# Fitting a small helical binder to a STAS domain

The surface covered by this binder lay on a STAS domain-containing protein from Streptomyces. It spanned several helices and their adjoining loops, with charged and polar side chains at one end and a leucine-rich patch at the other. The binder, a 71-residue miniprotein, met it with its first, third and fourth helices. All structures and outcomes here were computed, and none was confirmed by experiment.

Target sequence: MRIPFTVTHTRSDRGRADVLSPAGEIDHEARPALERTLDALSRPVGQVHLDMARVTFMDSAGLHFLARLELLVGLDGGRLRVTGLGAQPSRVVDLARTLPSLPDLLVSADCVR

Starting binder: SRRKEKLFKLRKKQRKMVKEGASSDEAEELLNQVFPMLSDDEQEEIQSLLERASSDEIAPVLIVAMLILLR

Predicted structure:
């Protein structure tokens, strides 16, 4: 049985720090939950920690989410920290970063595997 | 539209292929359907990536190509 996709969203003290903990597989069906999560971020965005440790798979929808999150955090002058990228998400991110036509993915983020 | 419907079908095929562990042939077939929808410059980038990637990495290349197409 497939575990349903979920996002745990914790706002810390003072309302300018957000922890996002998606779990499961990030594909097209995850988009509504991811969009609701982006809409719920404390604005202006201060610190965002994206904990990917429970994400086992992502496709292009996952890459798009990462790019959108990094853009949103950057527009507000915030800081993005990404932790727990597993083997599959890491490989997809690494390949995407080699292409000149794509925006530099996760360049401004503090990324810890 | 016809483009939107084709993109929807490609998304579904991508999901099935990666979750179920598609063969190299299946991944390449889907990539061949995506490739013509890219611009000339984007095609050159994907072709360069394919030349650098091992044969086991066609599915990740497809995922990146889909990102370019759908952005």
């Amino acid at each position: 049985m497939r575990i349903p996709f979920t996002v745990t969203h914790t706002r810390s003290d003072r309302g300018r720090a957000d922890v996002l903990s998606p779990a499961g597989e990030i594909d097209h069906e995850a988009r509504p939950a991811l969009e609701r999560t982006l809409d719920a971020l404390s604005r202006p965005v201060g610190q965002v920690h994206l904990d990917m440790a429970r994400v086992t798979f992502m496709d292009s929808a996952g890459l798009h989410f990462l790019a959108r999150l990094e853009l949103l955090v950057g527009l507000d002058g915030g800081r993005l920290r990404v932790t727990g990228l597993g083997a599959q998400p890491s490989r997809v991110v690494d390949l995407a970063r080699t292409l000149p036509s794509l925006p530099d993915l996760l360049v401004s983020a503090d990324c810890v595997r | 539209s016809r483009r939107k419907e084709k993109l929807f079908k490609l998304r579904k095929k991508q999901r099935k292929m990666v979750k179920e562990g598609a063969s190299s042939d299946e991944a390449e077939e889907l990539l061949n359907q995506v490739f013509p929808m890219l611009s000339d410059d984007e095609q050159e980038e994907i072709q360069s990536l394919l030349e650098r990637a091992s044969s086991d990495e066609i599915a990740p290349v497809l995922i990146v190509a889909m990102l370019i197409l759908l952005r």

Each step mutated the binder and compared the result with the best design so far, initially the starting sequence.

## Across the binding face

Step 1 put leucine in place of Val18, glycine in place of Arg52, serine in place of Ile63 and glutamine in place of Arg71. On the target, Val18 had touched Phe57, Arg52 had hydrogen-bonded to Thr98, Ile63 had met Asp59 and Val92, and Arg71 had reached Ser101 and Leu102. The calculation disfavored the variant. It had no reliable placement, so no single mutation could be blamed.

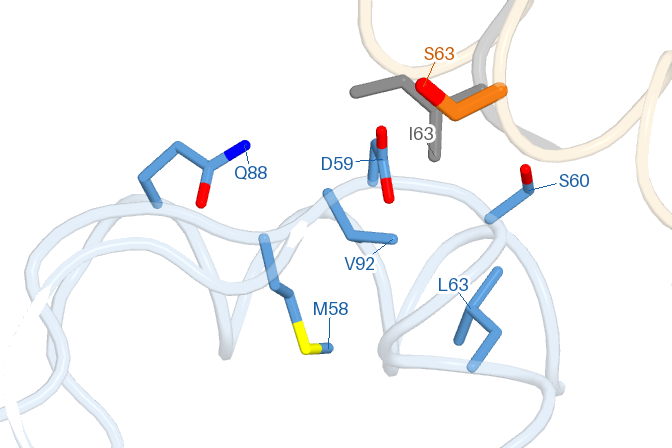
Serine in place of Ile63 near the target's Asp59 and Val92, with the old side chain gray, the new one orange and target residues blue. Only one of the repeated predictions is pictured each time, with dashes for its possible hydrogen bonds; the discussion ignores those that don't recur across predictions.

Step 2 tried histidine in place of Gln14, leucine in place of Ile46, alanine in place of Val61 and aspartate in place of Leu67. Gln14 had hydrogen-bonded to the target's Ser60, and Leu67 had nestled against its Leu63, His64 and Leu102; the other two only grazed it. This scored below the start, again with an uncertain pose. Putting a charge among leucines was a plausible cost.

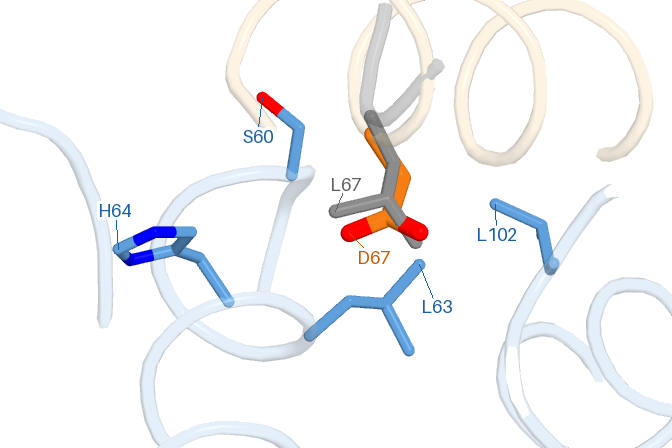
Aspartate in place of Leu67, overlaid on the earlier pose, by the target's Leu63, His64 and Leu102.

## Around the target's Asp59 and Ser60

Step 3 made one mutation, glutamate in place of Gln14, the residue lying against the target's Asp59 and Ser60. The modelled interface improved, and Glu14 was carried forward. It kept the hydrogen bond to Ser60 and added one to that residue's backbone. Ser60 begins a helix, where exposed backbone NH groups suit a carboxylate, and this probably outweighed repulsion from Asp59.

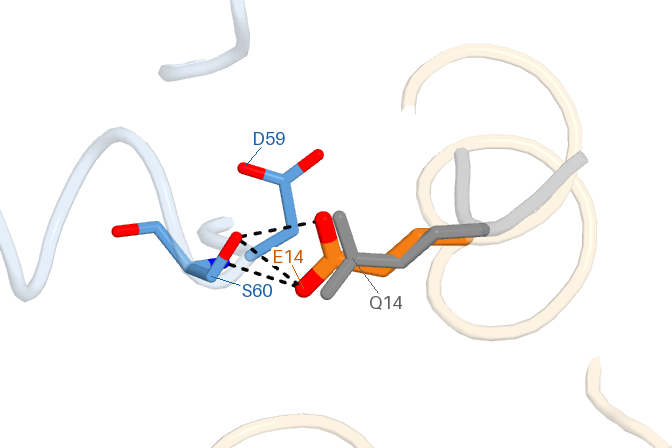
Glutamate in place of Gln14 beside the target's Asp59 and Ser60.

In step 4 came lysine in place of Arg11, serine in place of Glu14, tryptophan in place of Val64 and serine in place of Arg71. The old residues had touched the target's His28, Ser60, Ala96 and Ser101, respectively. Predicted binding was far worse, and the model could not dock the variant convincingly. Serine may have been too short to replace Glu14, and tryptophan too bulky for position 64.

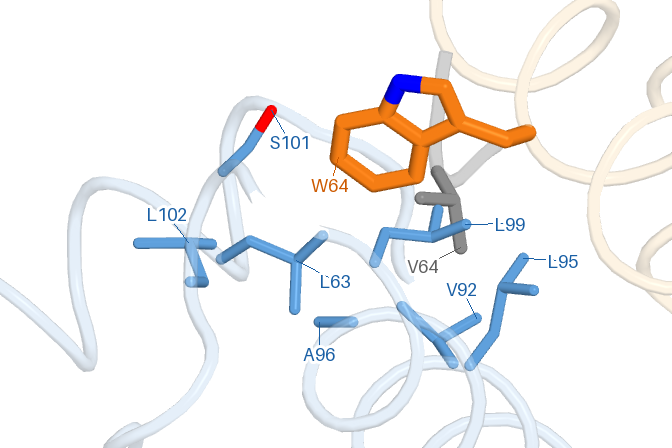
Tryptophan in place of Val64 among the target's Val92, Leu95, Ala96 and Leu99.

Step 5 combined glutamine in place of Lys12, threonine in place of Glu14, tyrosine in place of Arg52 and phenylalanine in place of Leu70. Glu14 and Arg52 had hydrogen-bonded to the target's Ser60 and Thr98, while Leu70 brushed Ser60 and Lys12 had no steady partner. The variant scored far below the best design so far. No trustworthy pose emerged, though losing the carboxylate was again a suspect.

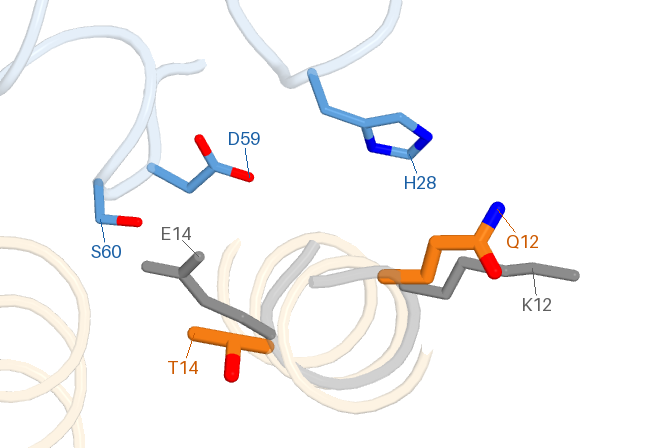
Threonine in place of Glu14 and glutamine in place of Lys12, overlaid on the earlier pose, near the target's His28, Asp59 and Ser60.

## From the target's His28 to its leucine patch

Step 6 introduced leucine in place of Phe8, serine in place of Ile63, phenylalanine in place of Leu67 and methionine in place of Ile68. Phe8 had lacked a regular contact, Ile63 had met the target's Ser60 and Val92, and Leu67 and Ile68 had shared its Leu102. The calculation favored the set, and all four were kept. Leu8 reached the target's His28, Ser63 met its Asp59, and Met68 stayed on Leu102. Phe67 held the old leucine's contacts and extended to the target's Ser60 and Pro103, suggesting that a ring filled this patch more fully.

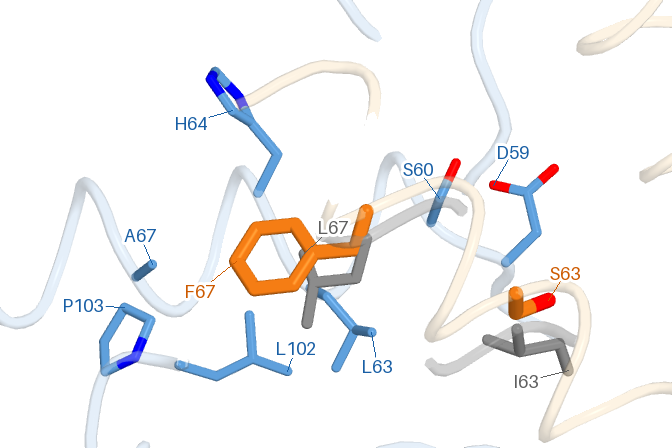
Phenylalanine in place of Leu67 and serine in place of Ile63, with the target's Asp59, Leu63, His64 and Leu102.

Step 7 used glutamine in place of Arg11, leucine in place of Val18 and isoleucine in place of Met66. On the target, Arg11 had rested on His28 near the like-charged Arg31, Val18 had touched Phe57, and Met66 had skimmed Ser60. This was predicted to bind better and became the best design so far. Gln11 hydrogen-bonded to Ser60, Ile66 settled against it, and Leu18 stayed on Phe57. Relief of charge repulsion may have helped too.

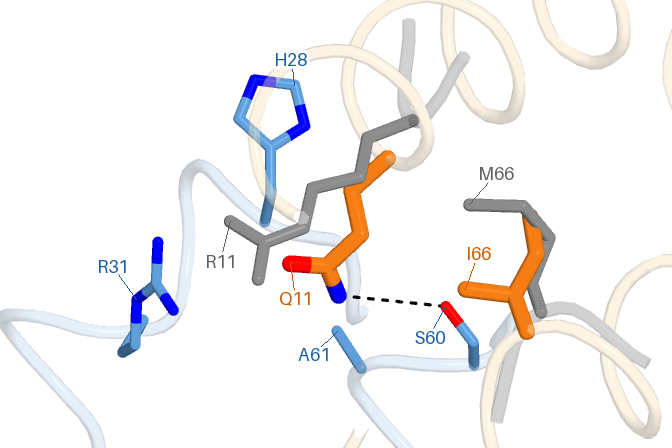
Glutamine in place of Arg11 and isoleucine in place of Met66 near the target's His28, Arg31 and Ser60.

Step 8 brought phenylalanine in place of Arg15, methionine in place of Val61, histidine in place of Ser63 and valine in place of Phe67. Arg15 had formed salt bridges with the target's Glu25 and Asp27; the others had touched its Leu95, Asp59 and leucine patch, respectively. The modelled interface deteriorated sharply, leaving no dependable pose. Removing both the charge pairing and the ring at 67 was a likely cause.

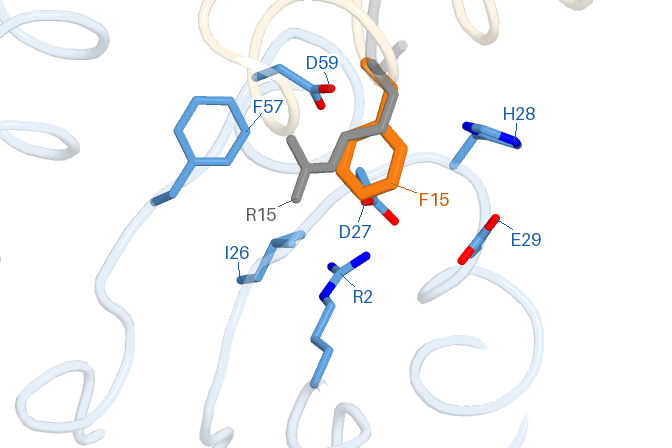
Phenylalanine in place of Arg15, overlaid on the earlier pose, near the target's Arg2, Asp27 and Phe57.

## The target's Ser60 and Ser101 regions

Step 9 placed valine at two sites, in place of Glu14 and Ile66, both of which had contacted the target's Ser60. The pair scored below the best design so far. Val66 still touched Ser60, but Val14 made no lasting contact, which pointed to the glutamate's lost hydrogen bonds.

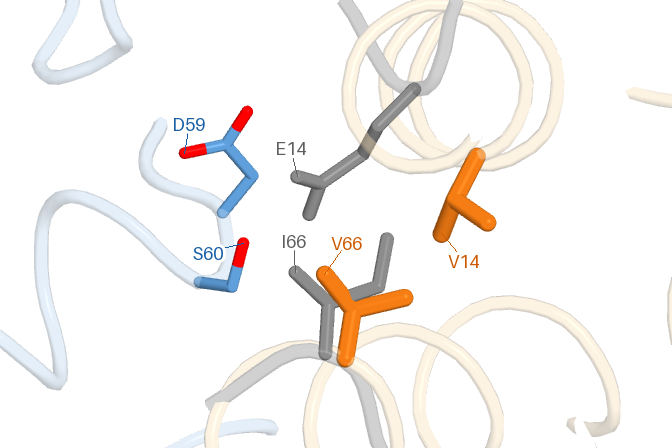
Valine in place of both Glu14 and Ile66 by the target's Asp59 and Ser60.

Step 10 tested methionine in place of Leu8, aspartate in place of Glu42, valine in place of Ile46 and proline in place of Leu70. Leu8 had leaned on the target's His28 and Leu70 on its Ser60 and His64, while the other two were marginal. The calculation strongly disfavored this variant. Met8, Val46 and Pro70 all lacked steady contacts, and proline, having no backbone NH, may have disrupted the end of the fourth helix.

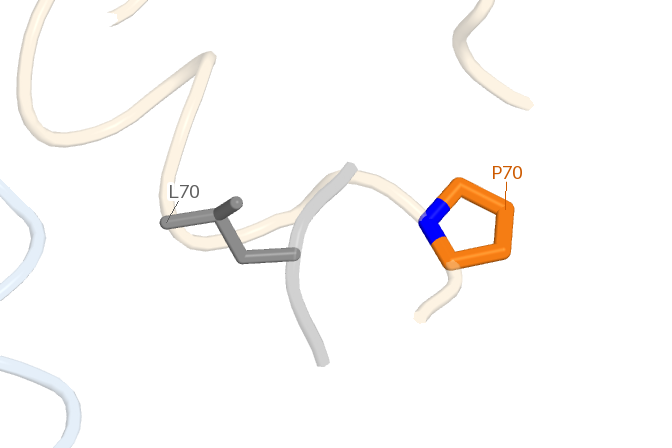
Proline in place of Leu70, with the old binder overlaid on the new pose.

Step 11 put isoleucine in place of Arg15, aspartate in place of Glu45 and lysine in place of Arg71. Arg15 had paired with the target's Glu25 and Asp27, and Glu45 and Arg71 had hydrogen-bonded to its Ser101. Binding was predicted to be much worse. Ile15 still touched Asp27 but could form no salt bridges. Asp45 kept its hydrogen bonds with less packing, and Lys71 lost the bond to Ser101. These losses probably added up.

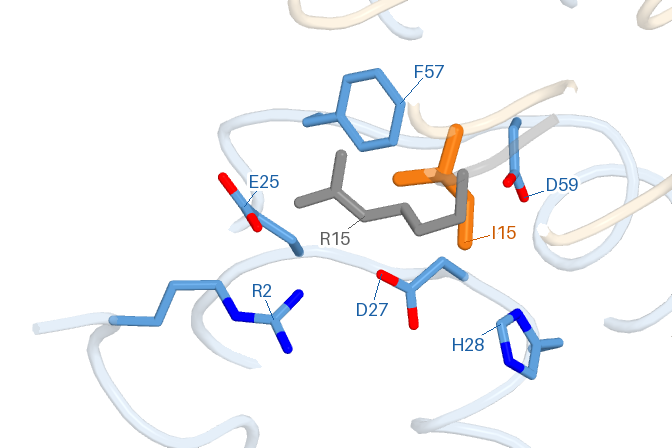
Isoleucine in place of Arg15 facing the target's Glu25, Asp27 and His28.

Step 12 tried tryptophan in place of Glu45, leucine in place of Phe67 and histidine in place of Arg71, whose old side chains had surrounded the target's Ser101 and Leu102. The result scored far below the best design so far. Trp45 touched only the target's Leu99, Leu67 fell short of Leu102, and His71 merely grazed the target's His64. The binder seemed to have lost much of its hold on this loop.

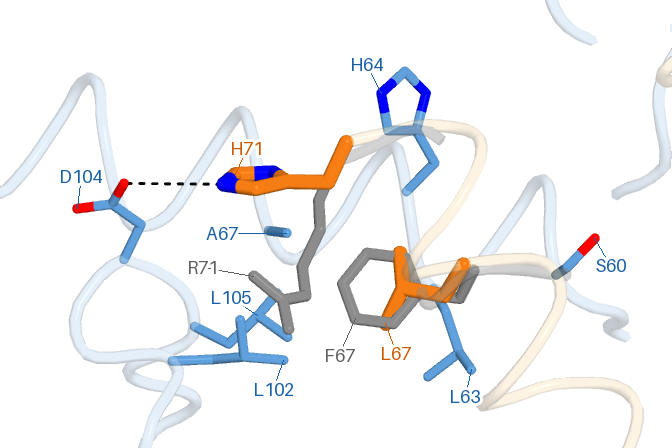
Leucine in place of Phe67 and histidine in place of Arg71 near the target's Leu63, His64 and Leu102.

Step 13 paired isoleucine in place of Gln11 with alanine in place of Ser63. Gln11 had touched the target's His28 and hydrogen-bonded to its Ser60, and Ser63 had met its Asp59. The modelled interface deteriorated. Ile11 kept His28 but not the hydrogen bond, and Ala63 made only glancing contacts, so polar groups appeared to suit this area better.

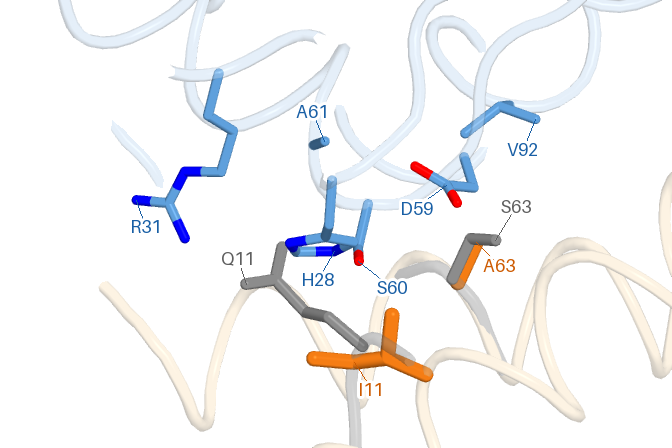
Alanine in place of Ser63 and isoleucine in place of Gln11 near the target's His28, Asp59 and Ser60.

## Along the target's Arg91 helix

In step 14 the mutations were glutamate in place of Lys4, which lay outside the interface, and lysine in place of Pro60, which had brushed the target's Leu95. The calculation favored them, and both were retained. Lys60 lay along the target's Arg91, Val92 and Leu95, and the binder's Glu57 gained a salt bridge to Arg91. Lysine's long aliphatic stem probably supplied packing that proline could not.

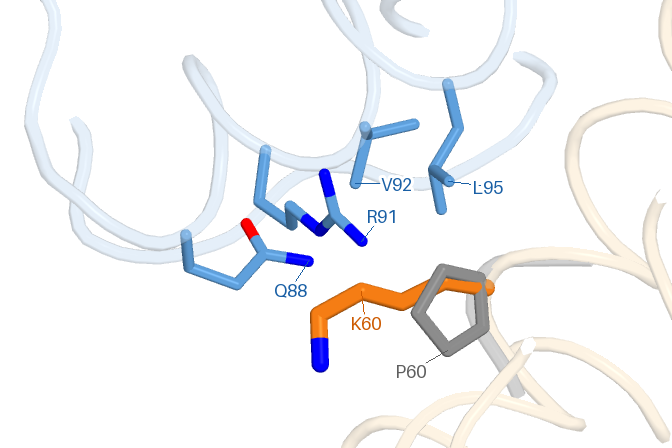
Lysine in place of Pro60 against the target's Arg91, Val92 and Leu95.

Step 15 used asparagine in place of Gln11, histidine in place of Asp41, aspartate in place of Glu57 and glutamine in place of Lys60. On the target, Gln11 had bonded to Ser60, Asp41 had skimmed Ser101, and Glu57 and Lys60 had engaged Arg91. Predicted binding fell steeply. Asp57 preserved the salt bridge, but Asn11 lost its hydrogen bond and Gln60 no longer touched Arg91, suggesting that reach mattered.

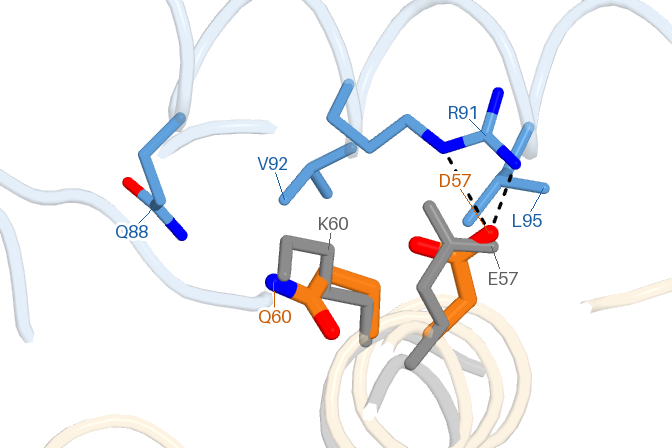
Glutamine in place of Lys60 and aspartate in place of Glu57 near the target's Arg91, Val92 and Leu95.

## The margins of the interface

Step 16 introduced isoleucine in place of Leu7, methionine in place of Glu28 and alanine in place of Leu50, all binder positions without steady target contact. The variant scored above the best design so far and replaced it. The new residues also stayed clear of the target. The binder's Glu57 gained packing on the target's Arg91, but the contacts offered little further explanation.

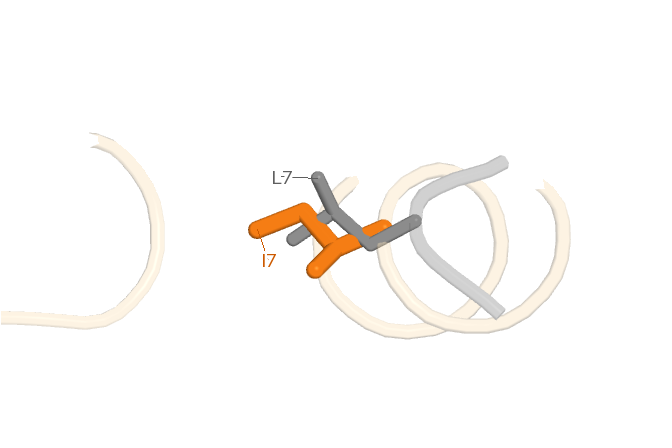
Isoleucine in place of Leu7, with no target residue close enough to draw.

Step 17 combined arginine in place of Glu5, threonine in place of Leu30, glycine in place of Arg52 and leucine in place of Met68. Only the last two had touched the target, at Thr98 and Leu102. Predicted binding was essentially unchanged, and the mutations were not kept. Leu68 maintained its contact while Gly52 lost the hydrogen bond, hinting that this bond was dispensable.

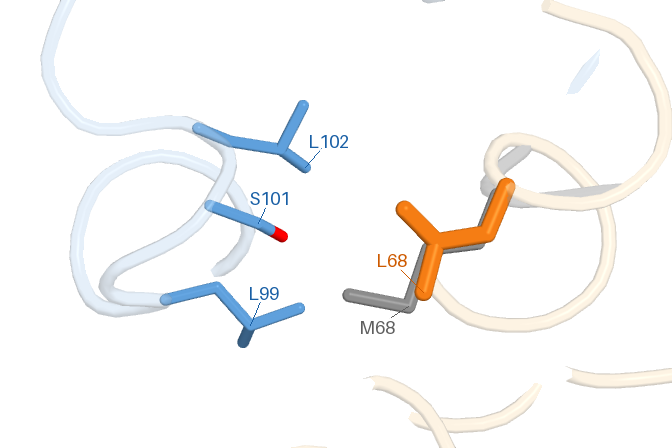
Leucine in place of Met68 beside the target's Leu99, Ser101 and Leu102.

Step 18 put alanine in place of Met17, arginine in place of Ser24, proline in place of Asp56 and isoleucine in place of Leu62. None had held a steady contact with the target. The modelled interface improved, and all four were adopted. They formed no contacts either, so any benefit was presumably indirect, perhaps through the binder's own fold.

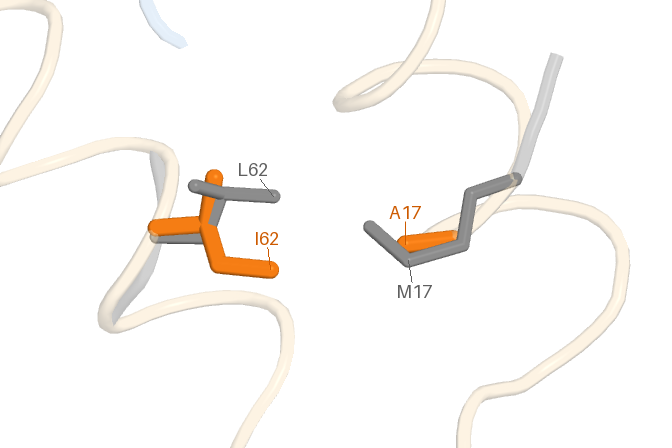
Alanine in place of Met17 and isoleucine in place of Leu62, with no target residue close enough to draw.

## The whole interface

The design from step 18 was the overall best, carrying the mutations from steps 3, 6, 7, 14, 16 and 18. It was predicted to bind far better than the start, with a confidently modelled interface.

Final binder: SRREEKILKLQKKERKALKEGASRDEAMELLNQVFPMLSDDEQEEIQSLAERASSPEIAKVISVAIFMLLR

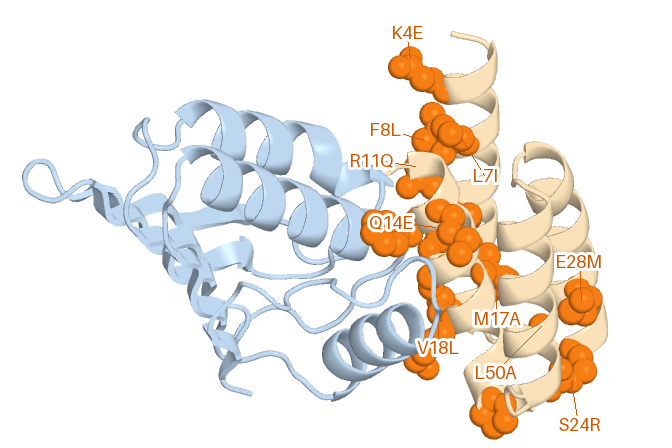
The final complex, with the target pale blue, the binder pale orange and side chains that differ from the start as orange spheres.

At the polar end, the predictions favored hydrogen-bonding side chains long enough to reach the target's Ser60: glutamate at binder position 14, the only mutation tested alone, and glutamine at 11. They also favored Arg15 facing the target's Glu25 and Asp27, a small polar residue at 63, and leucines at 8 and 18 against the target's His28 and Phe57.

At the other end, they favored an aromatic ring at binder position 67, flanked by nonpolar residues at 64, 66, 68 and 70. The binder's Glu45 and Arg71 held the loop around the target's Ser101, and Lys60 lay along the target's Arg91 helix.

The things to avoid were inferred from grouped mutations and are less certain. The calculations disfavored variants with short or nonpolar residues at binder positions 11 and 14, no positive charge at 15, tryptophan at 45 or 64, a small or charged residue at 67, or proline at 70.